Notes on a minibinder against a Geothrix HPF/RaiA protein

The site poses a mixed chemical problem: an arginine-rich helix lies beside a strand and loop with exposed hydrophobic side chains, so a binder faces concentrated positive charge and nonpolar surface together. The target is an HPF/RaiA family ribosome-associated protein from Geothrix.

Target sequence: MRIEVRSSGFTTSEALRAHLERRLGSAIARRADGILRLVVRMRDENGPRGGLDKRCRIEFELRGGPRQVVEAVAGDFYAAVDAASRRLGRAVDRALDRPLG

Starting binder: SAREERDRAEAEADIAELREYLRAARAEGRSPYALRRMSEKLDEAEAYLERERYDEAFDILDFIVGLYIAFFMDGSGDDPEEFEALYRELEAEQ

Co-folded model of the target and the binder:
């Protein structure tokens, strides 16, 4: 499985990247063999007053499947990563919990 | 079961998060029309959660997230015709 992480609108930190890696690992640990690629994009939209302007988008590709996307927004990147990773794990589980052929 | 406990916890977290998103958008004076329509869908997801219909709840919650991003982040955030067009487009994808 290949993982790529991109950031825009801010300078990422070692702590944030470590958090992302932990959350991704936890979200897909049981299903990693079914996933070919993850591309994570984190973006600070720099909205007025710093509202819900931190965005985390995860594009993923399953074996034999099309590319799919999950996203989240929040007021801070840790929350955005948590929500996007949760949605990733659910999307992967639902796709792979169908009868294995 | 462990799967049902995980699904319930995740759905509760998603609902709480989305209610905060809607409260923040409302406080900023964003489209009352869009916020009402999204609140109605969130109530539907919560009703499914109360009935332990987790897949149906997640389908709605994922729909709301996509709609929020498309309208408030990538779109105008205030045009009812744009909101309805996005709503119909995302609904047809389900």
């Amino acid at each position: 499985m290949r993982i790529e992480v991109r950031s825009s609108g801010f300078t990422t930190s070692e702590a944030l990247r470590a958090h992302l890696e932990r959350r991704l690992g936890s979200a897909i640990a049981r299903r990693a063999d079914g996933i070919l690629r993850l591309v994570v994009r984190m973006r600070d939209e720099n909205g007025p007053r710093g509202g819900l302007d931190k965005r985390c988008r995860i594009e993923f590709e399953l074996r034999g499947g099309p590319r799919q996307v999950v996203e989240a927004v929040a007021g801070d990147f840790y929350a955005a990563v948590d929500a996007a990773s949760r949605r990733l794990g659910r999307a992967v589980d639902r796709a792979l919990d169908r009868p294995l052929g | 079961s462990a799967r049902e406990e995980r699904d319930r916890a995740e759905a509760e977290a998603d609902i709480a998060e989305l209610r905060e998103y809607l409260r923040a958008a409302r406080a900023e004076g964003r489209s009352p029309y869009a916020l009402r329509r999204m609140s109605e869908k969130l109530d539907e997801a919560e009703a499914y959660l109360e009935r332990e219909r987790y897949d149906e709840a997640f389908d709605i919650l994922d729909f709301i997230v996509g709609l929020y991003i498309a309208f408030f982040m990538d779109g105008s955030g205030d045009d009812p015709e744009e909101f309805e067009a996005l709503y119909r487009e995302l609904e047809a994808e389900q």

Every structure and effect on binding described here comes from computation, not experiment.

The starting binder uses helices 1 and 3 to meet the target's helix (Arg86, Arg87, Arg90, Arg94), strand (Glu71, Val73) and loop (Glu45, Leu52). Each design is built on and compared with the template, the best design so far.

Design 1. With p.Glu17Asp and p.Ala24Lys in helix 1, predicted binding is weaker. Glu17 forms salt bridges with target Arg86 and Arg87, and Ala24 rests against target Leu52; neither replacement holds a contact. Aspartate keeps the charge but probably lacks the reach, while lysine may suit the nonpolar spot poorly.

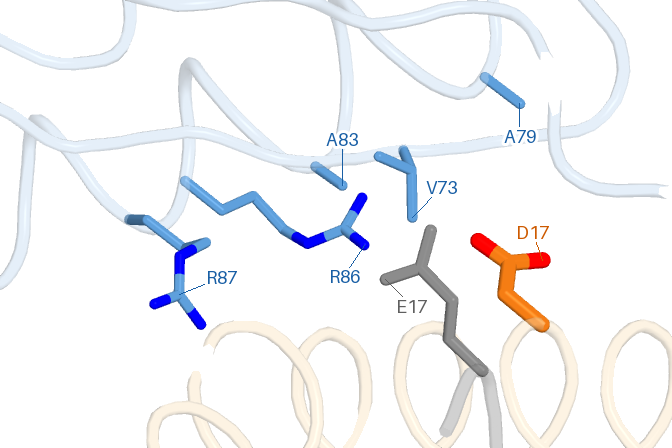
Binder p.Glu17Asp, with the old side chain gray, the new one orange, and target residues, including Arg86 and Arg87, blue. In every panel, a dashed line is a polar contact in that particular model; a bond that most other predictions lack is treated as absent in the text.

Design 2. The pair p.Asp14Ala (helix 1) and p.Val65Tyr (helix 3) ranks worse. Alanine gives up salt bridges to target Arg86, Arg87 and Arg90. Position 65 moves from target Arg87 to target Val73, the binder shifts, and its Glu17 loses its salt bridges too. Lost charge and added bulk may both contribute.

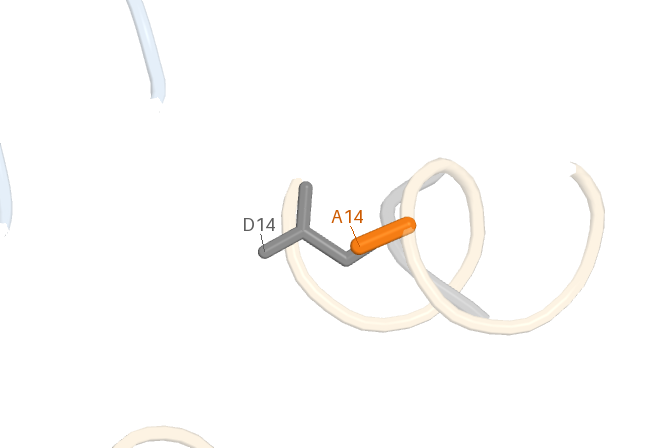
Binder p.Asp14Ala, with the old binder overlaid on the new pose and no target residue near enough to draw.

Design 3. Combining p.Asp59Tyr and p.Val65Asp in helix 3 is expected to reduce affinity sharply. Tyr59 drops the salt bridge to target Arg94. Asp65 still lies against target Arg87 and adds a salt bridge, which may not repay the cost of stripping water from a carboxylate where valine sat.

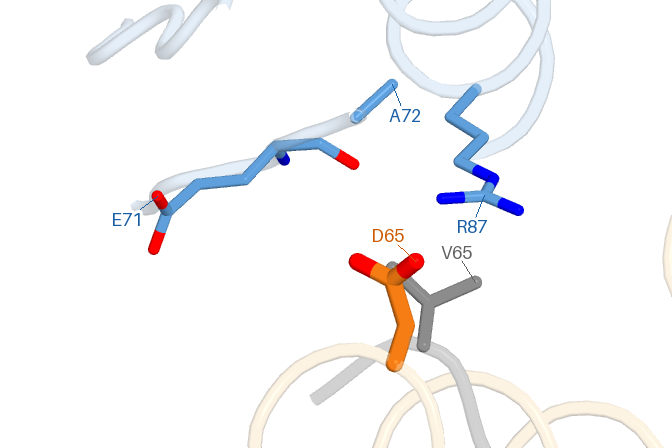
Binder p.Val65Asp with target Glu71, Ala72 and Arg87.

Design 4. With p.Arg6Lys (helix 1) and p.Asp74Leu (helix 3), the design comes out behind in the prediction. Position 6 no longer sits near the like-charged target Arg30, but Leu74 only grazes target Glu45 and Arg55. Losing the salt bridge from Asp74 to target Arg55 is the likelier cost.

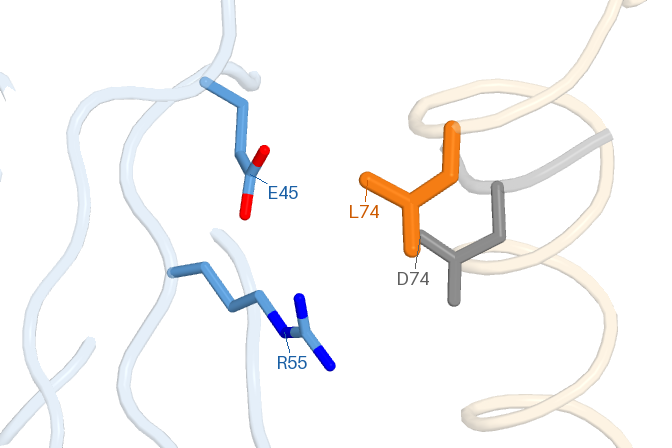
Binder p.Asp74Leu with target Glu45 and Arg55.

Design 5. The changes p.Asp14Glu and p.Val65Leu weaken predicted binding. Glu14 pairs with target Arg87 and Arg90 but no longer Arg86. Leu65 stays against target Arg87, while binder Ala24 and Tyr68 lose their hydrophobic contacts. The longer side chains seem to disturb the fit despite conserving the chemistry.

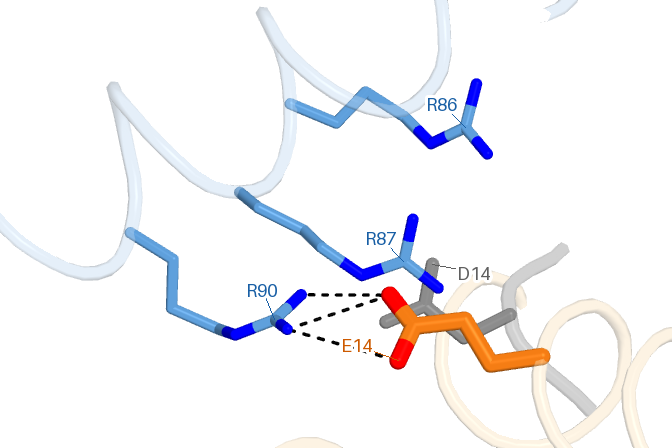
Binder p.Asp14Glu with target Arg86, Arg87 and Arg90.

Design 6. Carrying p.Glu28Phe (helix 1) and p.Asp62His (helix 3), this design ranks far worse. Position 28, previously marginal, now leans on target Arg49. His62 trades a salt bridge with target Arg90 for glancing contact with target Val69 and Val70, suggesting that a mostly neutral ring cannot replace the acid.

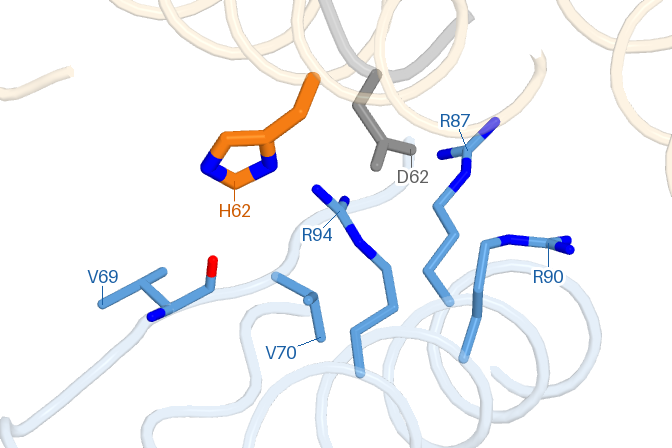
Binder p.Asp62His with target Val69, Val70, Arg87, Arg90 and Arg94.

Design 7. Together, p.Arg3Val (helix 1) and p.Phe58Tyr (helix 3) are expected to reduce affinity. Val3 loses the salt bridge to target Asp97. Tyr58 covers target Arg90 as phenylalanine does, but the binder shifts and its Glu10 and Asp14 disengage from that arginine. Either change could be responsible.

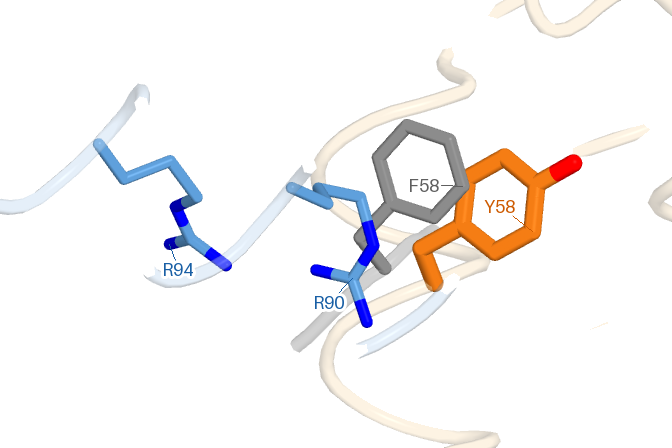
Binder p.Phe58Tyr with target Arg90 and Arg94.

Design 8. After p.Ala13Gly and p.Tyr21Phe in helix 1, predicted binding is weaker. Tyr21 lies against target Leu52 and Val73 and hydrogen-bonds to the latter's backbone; Phe21 merely brushes target Gly50 in a displaced pose. The hydroxyl may anchor the ring, though Gly13 also loses a faint contact with target Arg86 and could loosen the helix.

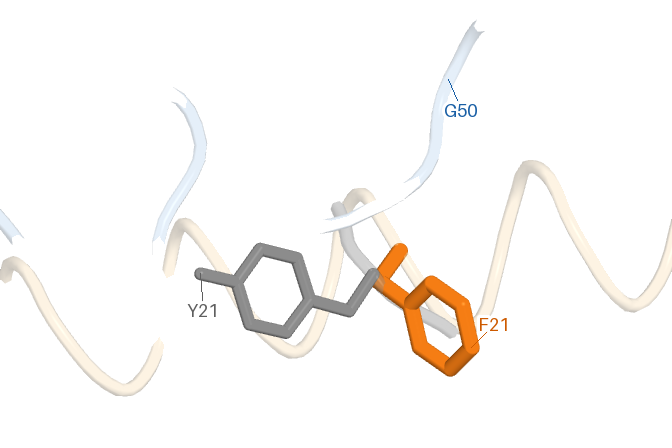
Binder p.Tyr21Phe with target Gly50, the old binder overlaid on the new pose.

Design 9. With p.Ala34Gly (helix 2) and p.Met73Val (helix 3), predicted binding is stronger. Position 34 makes no lasting target contact either way. Binder residue 73 keeps target Glu45, leaves target Val73 and gains a backbone hydrogen bond to target Arg49. Binder Ala24 and Glu28 also engage target Gly50 and Arg49, respectively, so the shorter side chain may let the loop settle closer. Both changes enter the template.

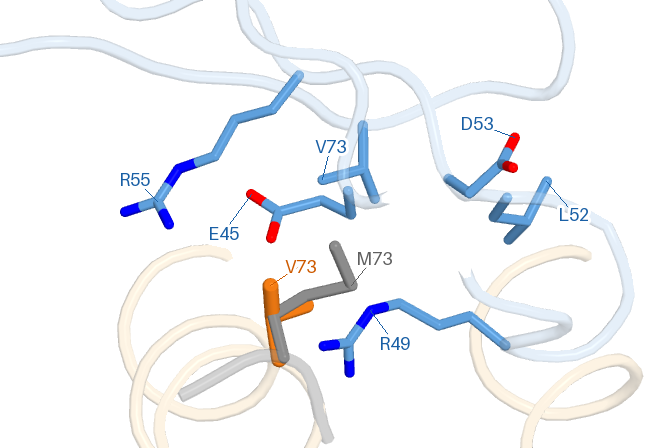
Binder p.Met73Val with target residues including Glu45, Arg49 and Val73.

Design 10. The pair p.Arg6Lys and p.Phe63Leu (helix 3) ranks better. Arg6 has no stable partner in this template, and Lys6 only skims target Asp93. Position 63 stays off the interface, so the contacts do not explain the gain. Both changes are kept, including the lysine that design 4 carries with a different partner.

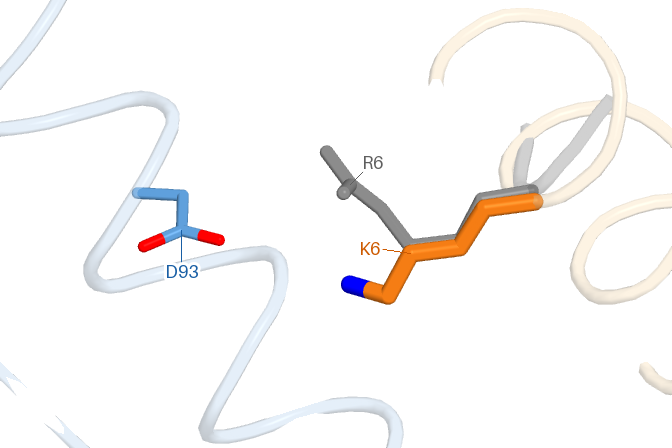
Binder p.Arg6Lys with target Asp93.

Design 11. With p.Asp62Trp and p.Phe72Asp in helix 3, the design comes out far behind in the prediction. In the template, Asp62 pairs with target Arg90 and Phe72 makes a backbone hydrogen bond to target Arg49. The new binder cannot be placed reliably, so its contacts are unknown. As in design 6, removing the acid at 62 is a plausible cause.

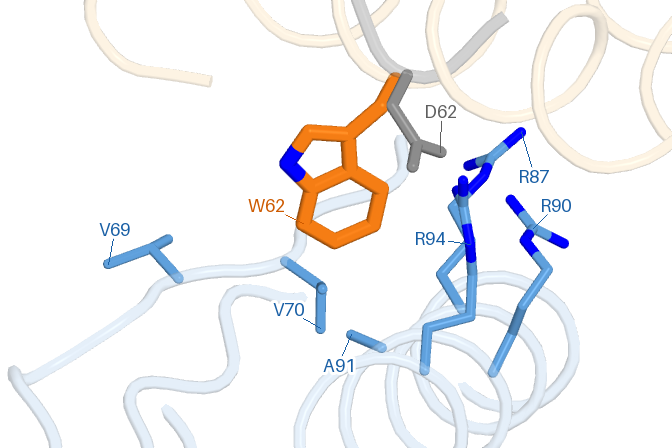
Binder p.Asp62Trp overlaid on the earlier pose, with target residues including Arg87, Arg90 and Arg94.

Design 12. Combining p.Leu49Tyr (helix 2) and p.Leu61Phe (helix 3) is expected to enhance affinity. Neither position holds a target contact before or after. Elsewhere, binder Ala13 meets target Arg86, binder Arg23 hydrogen-bonds to the target Gly50 backbone, and binder Asp62 adds a salt bridge to target Arg87, while binder Asp55 releases target Arg94. The larger rings may adjust how the helices sit together. Both join the template.

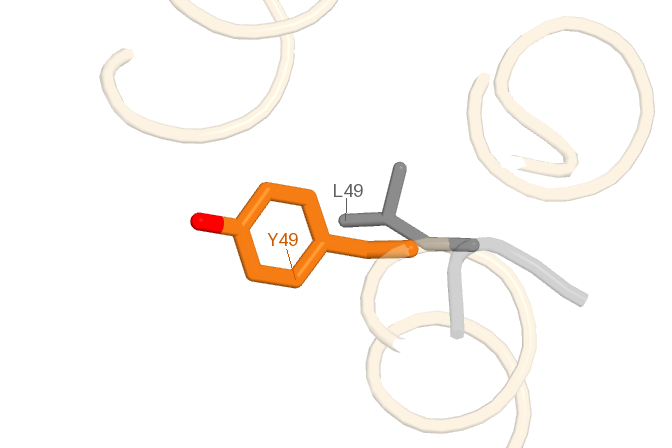
Binder p.Leu49Tyr, with no target residue near enough to draw.

Design 13. The changes p.Asp59Glu and p.Phe72Met leave predicted binding about the same, and the template stands. Position 72 grazes target Arg49 either way. Glu59 loses the salt bridge to target Arg94, which suggests that this pairing is dispensable and that its loss alone does not explain design 3.

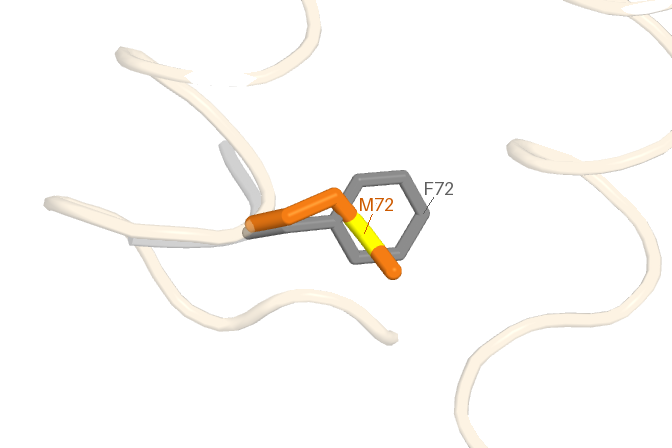
Binder p.Phe72Met, with no target residue within drawing range.

Design 14. Carrying p.Glu20Ala (helix 1) and p.Phe58Met, this design ranks worse. Position 20 still brushes target Leu52 and position 58 still rests on target Arg90, but binder Arg23 and Glu28 lose contacts with target Gly50. Methionine may support the arginine less well than a flat ring, though its effect is not isolated.

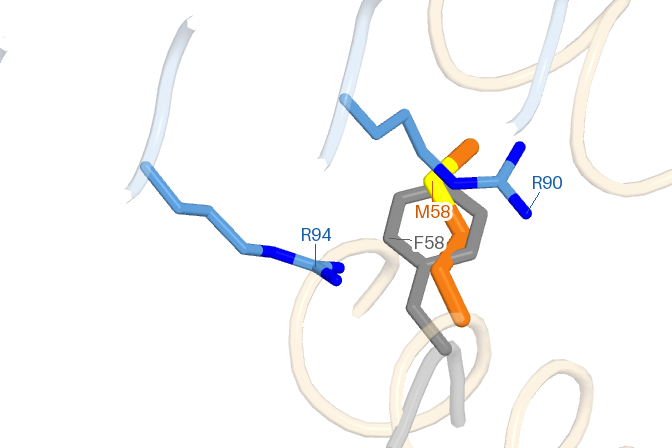
Binder p.Phe58Met with target Arg90 and Arg94.

Design 15. With p.Phe58Thr and p.Val65Phe, predicted binding is much weaker. The positions keep their respective partners, target Arg90 and Arg87, yet binder Glu17 loses its salt bridge to the latter. Phe65 may crowd that arginine, while threonine offers less surface at 58.

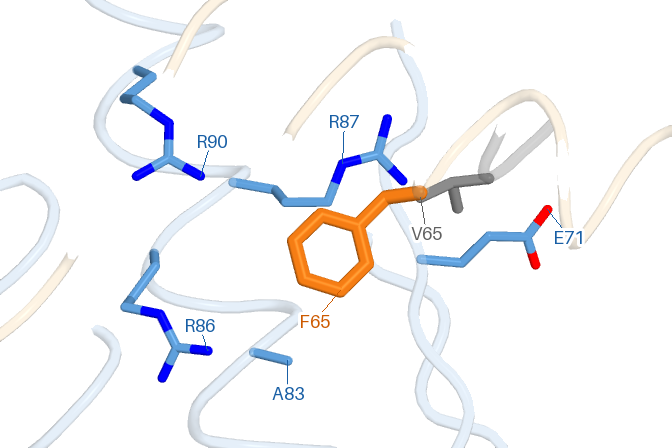
Binder p.Val65Phe with target residues including Glu71, Ala83 and Arg87.

Design 16. The pair p.Glu10His (helix 1) and p.Phe58Asn comes out behind in the prediction. His10 stays against target Arg86 but forfeits the salt bridge to target Arg90, which Asn58 still touches. That arginine loses both an acidic and an aromatic partner, and either loss may matter.

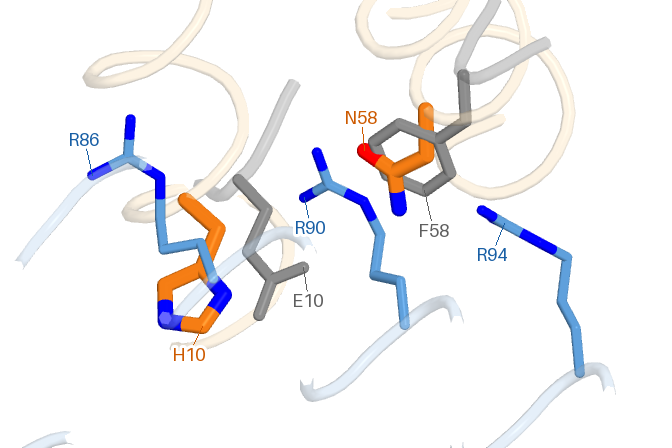
Binder p.Glu10His and p.Phe58Asn with target Arg86, Arg90 and Arg94.

The best overall is design 12, which ranks far better than the start and has a confidently predicted interface. It carries p.Arg6Lys, p.Ala34Gly, p.Leu49Tyr, p.Leu61Phe, p.Phe63Leu and p.Met73Val.

Final binder: SAREEKDRAEAEADIAELREYLRAARAEGRSPYGLRRMSEKLDEAEAYYERERYDEAFDIFDLIVGLYIAFFVDGSGDDPEEFEALYRELEAEQ

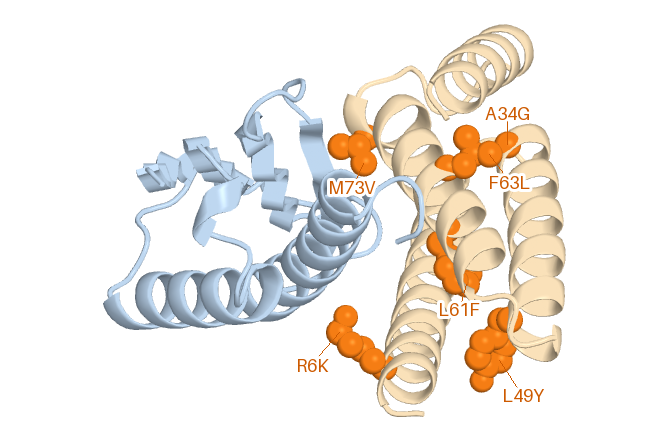
The final complex, with the target pale blue, the binder pale orange and side chains that differ from the start as orange spheres.

The predictions favor acids at binder positions 10, 14, 17 and 62, facing target Arg86, Arg87 and Arg90. Length appears to matter, with aspartate preferred at 14 and glutamate at 17. Beside these, they favor phenylalanine at 58 and a compact, nonpolar valine at 65. Toward the target's strand and loop, the preferred binder has Tyr21 with its hydroxyl, a small Ala24, valine at 73 and Asp74 paired with target Arg55. Binder Arg23 and Glu28 hydrogen-bond to the loop backbone, and binder Tyr68 and Ile69, never varied, cover target Val73.

Because changes come in pairs, these preferences are inferences. The predictions argue against neutralizing the central acids, adding bulk or charge at 65, or replacing Phe58. They favor keeping that core intact while adjusting the interface edge and the positions behind it.